Minibinder design against a Bacillota plasmid stabilization protein

An arginine on a short strand is the landmark of this site on a plasmid stabilization protein from Bacillota. Its charged tip and long hydrocarbon stem offer two kinds of contact, among neighbouring methionines, prolines and loop backbone. All structures and binding effects described here are predicted by computation, and none is measured in a laboratory.

Target sequence: MNQIYNVKWSESGLTELARMYGYPSEVKERIYNDSLKRLKHTPIQMARPIPFGEWEGYWARMGLYQVTLIFEVDDHNQTIWIDGIKHKRQDLYWRKSLQSEKNSDQ

Starting minibinder, 92 residues: NKLEEFLEKGIKEDLKEPEEEEDPEEDYKDEAEDLSEDVKLLFKKAEENEELKDYVKILKKYFEKYKNKSPKALYVALIFLARAIFEIKKNQ

Computed backbone of the complex, before any changes:
Amino acid sequence: MNQIYNVKWSESGLTELARMYGYPSEVKERIYNDSLKRLKHTPIQMARPIPFGEWEGYWARMGLYQVTLIFEVDDHNQTIWIDGIKHKRQDLYWRKSLQSEKNSDQ
Amino acid sequence: NKLEEFLEKGIKEDLKEPEEEEDPEEDYKDEAEDLSEDVKLLFKKAEENEELKDYVKILKKYFEKYKNKSPKALYVALIFLARAIFEIKKNQ
């Protein structure tokens, strides 16, 4: 039986998302909305523990536009806290996606 | 070997299940490259503990088994390798 989690972004997580340089607000909103869907049913499926550093012991899972969602699981409250977000190759992947988008009144 | 059974069953079970929406293959490839580096660092850290060396040897065997498979298969394998090493460390 799959549990449904409440997915929330902490103040730290929202700050990191807002500070993602080179991402328009629309792309940040897509990342945010996707994270709520991606993590609500089986958050640790396709997720890994982070091996060291300030995020050691947190979970990492792939998100949209090659970001990594960094989160903790509160099983007592059935809540996922997204506390961080990391870029990978945002400039290459992100800019290619925008360049393929057609500029027209649609 | 219980660790080998865990890895074999977990990886194969996740790969058998079709997903309604698949992420692009390029995203799996990119994520697997990054995760491979993380898993290598996990191996190094775990090898510092003499009690874990035999477990790491098994994990390396599975890394070699999957490193030339499809991007999704390698990605799923790497997820289970990372989970296994984290669980082994917790049970010390």

The binder meets the target mainly through helices 2 and 4, both of which reach that arginine, Arg48. Each mutant is made from the incumbent, the best design so far, and compared with it. Mutated residues always belong to the binder, and the partners they touch belong to the target.

The first mutant combines R83V and F86A on helix 4. Arg83 hydrogen-bonds to the backbone of target Ile44 and Ala47 and rests on Pro49, while Phe86 lies against Pro49 and Gly57. The pair is far less likely to bind, by the model, and no reliable placement emerges. Losing a hydrogen-bond donor and an aromatic ring together probably strips this patch, though their shares cannot be separated.

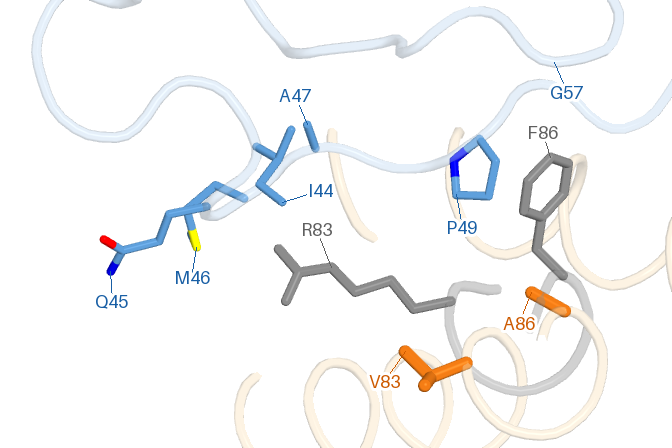
R83V and F86A near target Ile44, Ala47, Pro49 and Gly57, with old side chains gray, new ones orange and target residues blue. Dashes in these pictures mark polar contacts in a single prediction; the description keeps to bonds found in a majority of the models.

On helix 2, L41Y and L42M change a leucine with no consistent partner and one that touches target Pro51. Computed binding stays about level. Tyr41 reaches Phe52 and Trp94, Met42 touches Pro51 and Trp94, and binder Asp38 also meets Trp94, while binder Phe86 leaves Gly57. The added packing brings no evident benefit, and the starting design remains the incumbent.

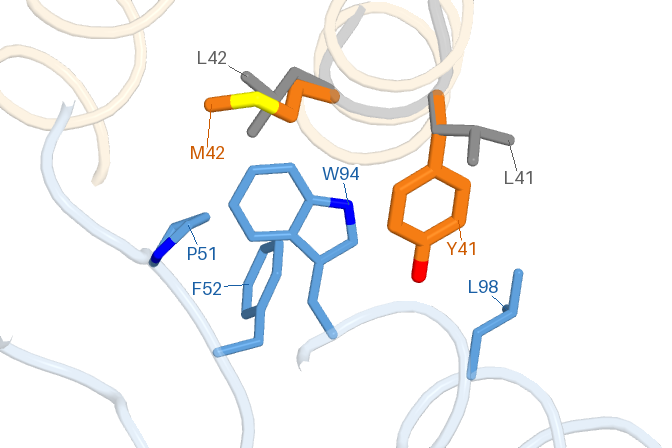
L41Y and L42M beside target Pro51, Phe52 and Trp94.

D27L replaces a helix 2 aspartate that lies against target Met62. Predicted binding falls sharply, and the model cannot settle on a complex. Leucine might seem a natural partner for methionine, but the position may need a small polar group, since the target's Gln66 is also nearby.

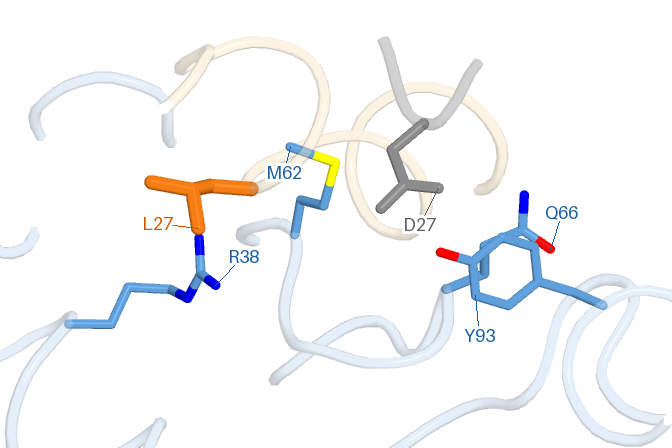
D27L with target Arg38, Met62, Gln66 and Tyr93.

R83M changes only the arginine that bonds to the backbone of target Ile44 and Ala47. This mutant is predicted to bind much more weakly, with no dependable pose. Methionine keeps a long, flexible chain but cannot donate hydrogen bonds to backbone carbonyls, which suggests that the polar tip matters.

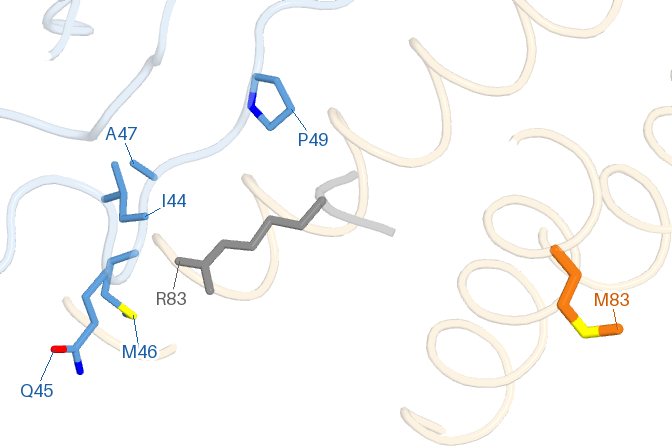
R83M beside the target stretch from Ile44 to Ala47, and Pro49.

I79Y puts an aromatic ring where a helix 4 isoleucine sits against target Ala47 and Arg48. The model finds binding far less likely and leaves the binder's position uncertain. Tyrosine is plausibly too large for a spot so close to the target's main chain.

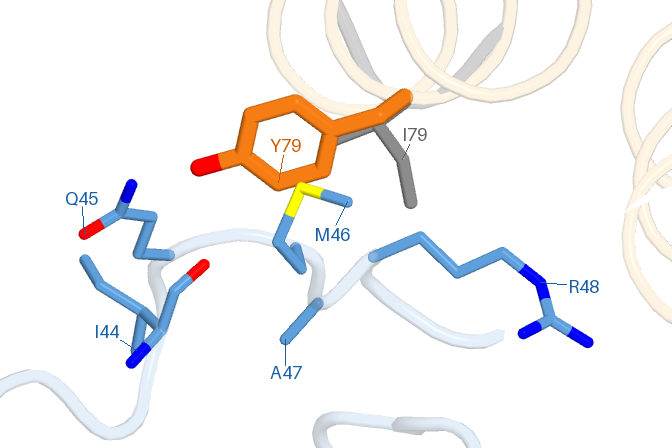
I79Y near target Met46, Ala47 and Arg48.

D38P removes a helix 2 aspartate that forms a salt bridge with target Arg48. The mutant is predicted to bind about as well as the incumbent, which stays. Pro38 has no regular partner, binder Leu42 leaves Pro51, and binder Asp27 gains packing and a hydrogen bond with Gln66. The salt bridge appears dispensable, or else the new contact offsets its loss.

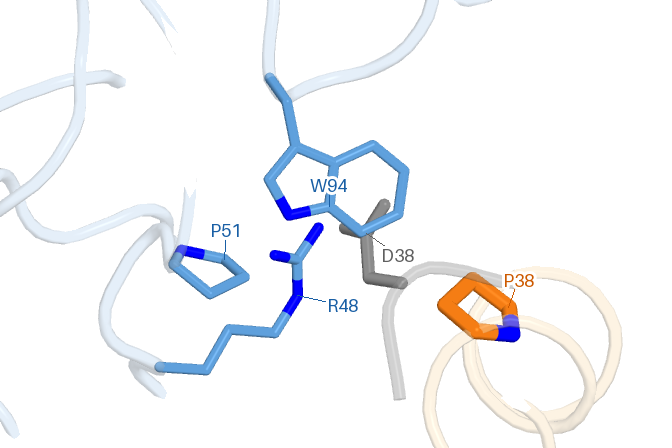
D38P with target Arg48, Pro51 and Trp94.

R83A cuts the arginine that reaches target Ile44, Ala47 and Pro49 down to a methyl group. Computed binding goes down steeply, and no trustworthy arrangement is found. As with methionine, the missing hydrogen-bond donor is the likely cause.

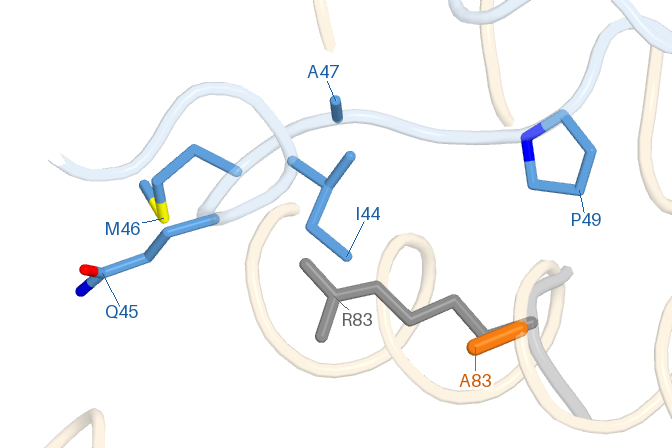
R83A near target Ile44, Ala47 and Pro49.

V76H alters a helix 4 valine that touches target Met46. The result is predicted to bind worse, without a well-defined pose. A larger, more polar ring probably suits the methionine less well than a compact hydrophobic group does.

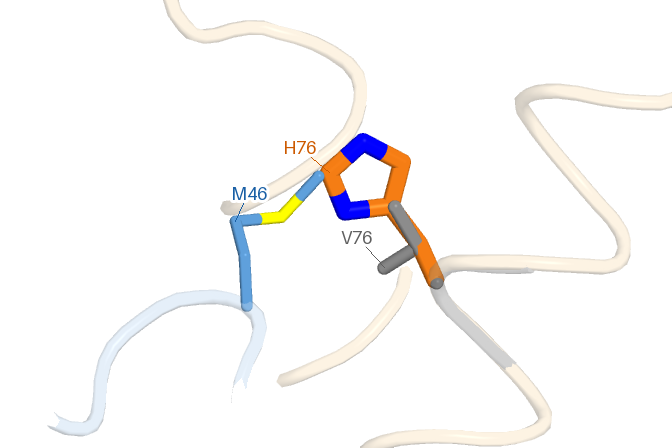
V76H next to target Met46.

A82M lengthens a helix 4 alanine that rests on target Arg48. Computed binding goes up, and this mutant becomes the incumbent. Met82 keeps the Arg48 contact and extends to Trp94, although binder Tyr28 loses touch with Met46. A flexible nonpolar chain may cover the arginine's stem and fill space that alanine leaves empty.

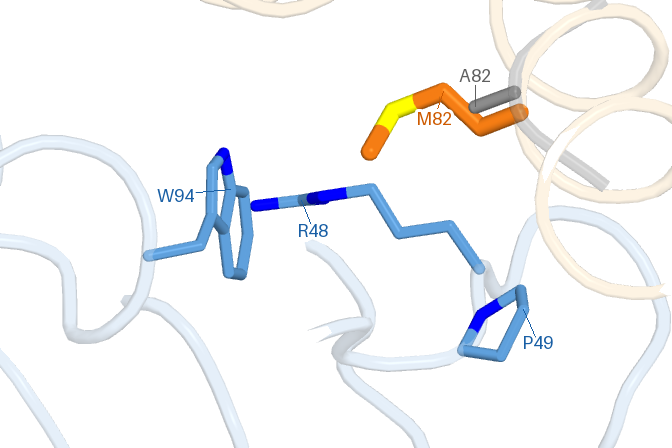
A82M with target Arg48, Pro49 and Trp94.

D27F and Y75H come together. In the incumbent, Asp27 touches target Met62 and hydrogen-bonds to Gln66, while Tyr75 on helix 4 lies on Met46 and bonds to its backbone. The mutant is predicted to bind far worse, and the model offers no convincing complex. Another hydrophobic residue at 27 echoes D27L, but histidine may also fall short of the Met46 backbone, so either mutation could be responsible.

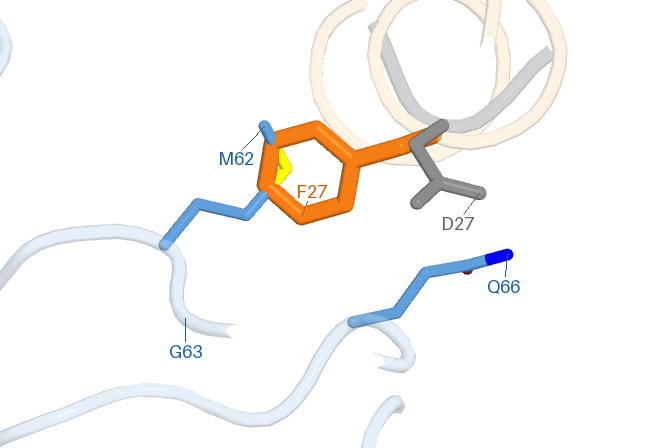
D27F, one of the paired mutations, near target Met62, Gly63 and Gln66.

D14N and E31Q turn two acids into amides. Asp14 on helix 1 only grazes target Gln45 and Met46, while Glu31 on helix 2 forms a salt bridge with Arg48 and touches Met62. The pair is more likely to bind, by the model, and both mutations join the incumbent. Asn14 hydrogen-bonds to Gln45 and rests on Met46, while Gln31 keeps Met62 but gives up the salt bridge. Neutral amides may be easier to bury here than charges, though neither mutation is tested alone.

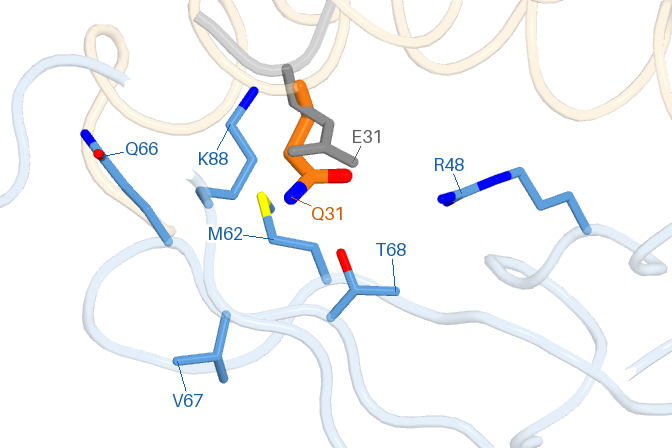
E31Q, one of the paired mutations, among target Arg48, Met62, Gln66, Thr68 and Lys88.

M82F and R83H place rings at adjacent positions. Met82 lies on target Arg48, and Arg83 touches Ile44 and bonds to the backbone of Ile44 and Ala47. Computed binding goes down. Phe82 still meets Arg48, and His83 keeps the Ala47 bond and touches Trp59, but the Ile44 bond disappears and binder Ile79 leaves Arg48. Histidine's shorter reach or phenylalanine's bulk could explain the decline.

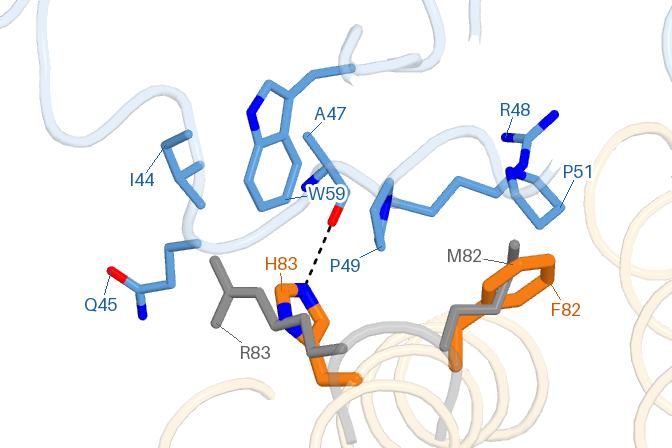
M82F and R83H with target Ile44, Ala47, Arg48 and Trp59.

R83K exchanges that same arginine, still bonded to target Ile44 and Ala47, for lysine. The mutant is predicted to bind more tightly and takes over as incumbent. Lys83 retains the backbone bonds without packing against Ile44. A long, positively charged donor fits the pattern at this position, although the contacts do not explain why lysine outdoes arginine.

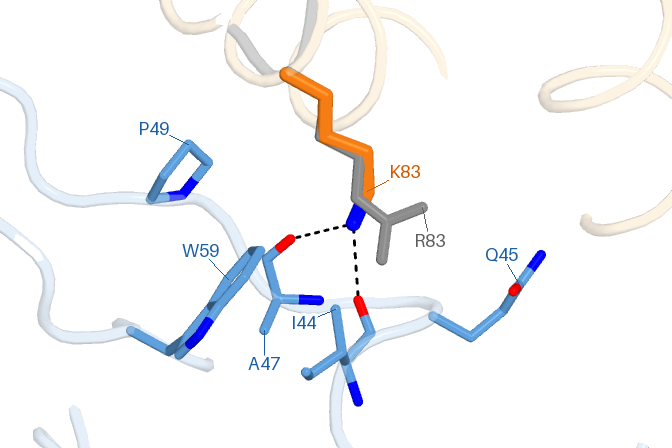
R83K near target Ile44, Gln45 and Ala47.

L35F enlarges a helix 2 leucine that sits against target Arg48. The model predicts weaker binding. Phe35 keeps that contact, binder Met82 gains Pro49, and binder Lys83 switches a backbone bond from Ala47 to Gln45. The rigid ring may nudge the neighbouring helix into a less favourable fit.

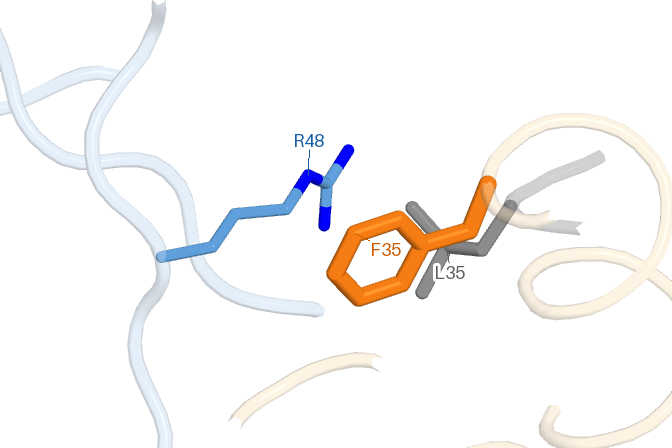
L35F beside target Arg48.

E48R reverses the charge of the binder's Glu48, a helix 2 residue with no lasting target contact. Predicted binding is essentially unchanged, and the mutation is not kept. The new arginine also finds no partner, presumably because it lies outside the interface, though binder Gln31 gains a hydrogen bond to the target's Arg48.

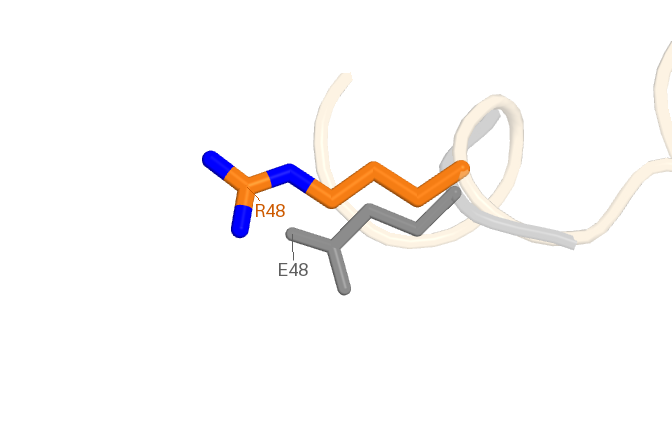
E48R on the binder, with no target residue close enough to be drawn.

E48Q neutralizes the same unengaged glutamate. Computed binding again holds about steady, and the incumbent stands. Gln48 makes no stable contact either, so charge here seems to matter little.

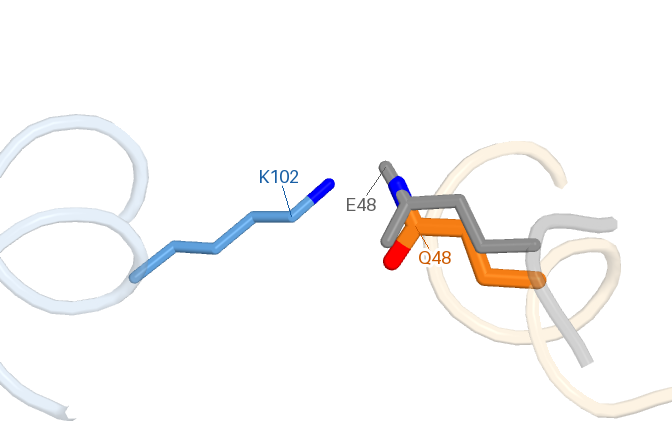
E48Q with target Lys102.

L35M swaps the leucine against target Arg48 for an unbranched chain. This mutant is predicted to bind better and is carried forward. Met35 stays on Arg48, and binder Gln31 gains a hydrogen bond to that arginine. The same bond appears with E48R to no benefit, so a likelier reason is that methionine conforms to the arginine more readily than leucine or phenylalanine.

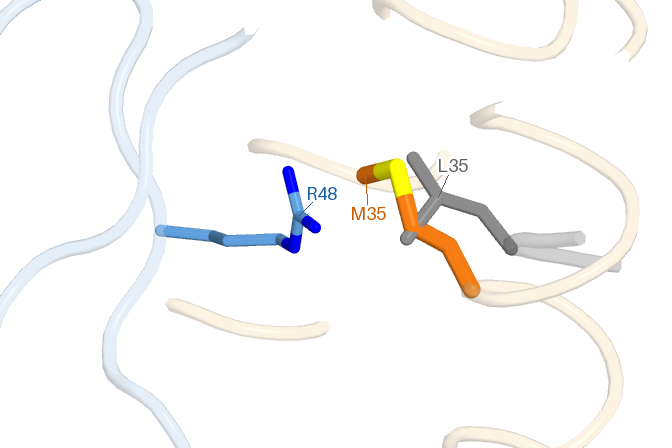
L35M beside target Arg48.

The best design overall carries D14N, E31Q, L35M, A82M and R83K. It is predicted to bind far better than the starting design, and the model is confident of its interface.

Final sequence: NKLEEFLEKGIKENLKEPEEEEDPEEDYKDQAEDMSEDVKLLFKKAEENEELKDYVKILKKYFEKYKNKSPKALYVALIFLMKAIFEIKKNQ

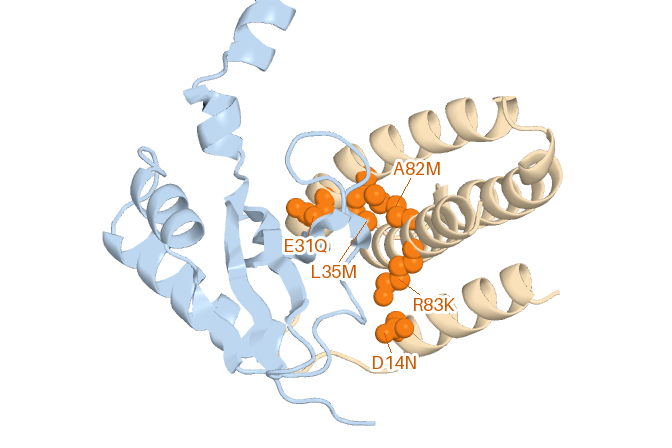
The whole final complex, with the target pale blue, the binder pale orange and side chains that differ from the start as orange spheres.

The predictions favor surrounding target Arg48 with adaptable nonpolar side chains: methionine at binder positions 35 and 82, with isoleucine at 79. Salt bridges to that arginine appear optional. They also favor a long, positive hydrogen-bond donor at 83, preferably lysine, which in the final design reaches the backbone of target Ile44 and Gln45. Amides at 14 and 31 are favored as a pair, with Asn14 bonding to target Gln45 and Gln31 to Arg48 and Thr68.

Around this core, the modelled interface keeps binder Tyr75 and Val76 on Met46, Phe86 on Pro49, and Asp27 by Gln66. Binder Asp23 pairs with target Arg38, and Asp30 and Asp34 with Lys88, although these salt bridges are untested. The predictions argue against nonpolar residues at 83, hydrophobic replacements at 27, aromatic rings at 35 or 79, and histidine at 76. Extra bulk at 41 and 42, or a different charge at binder position 48, brings no predicted gain.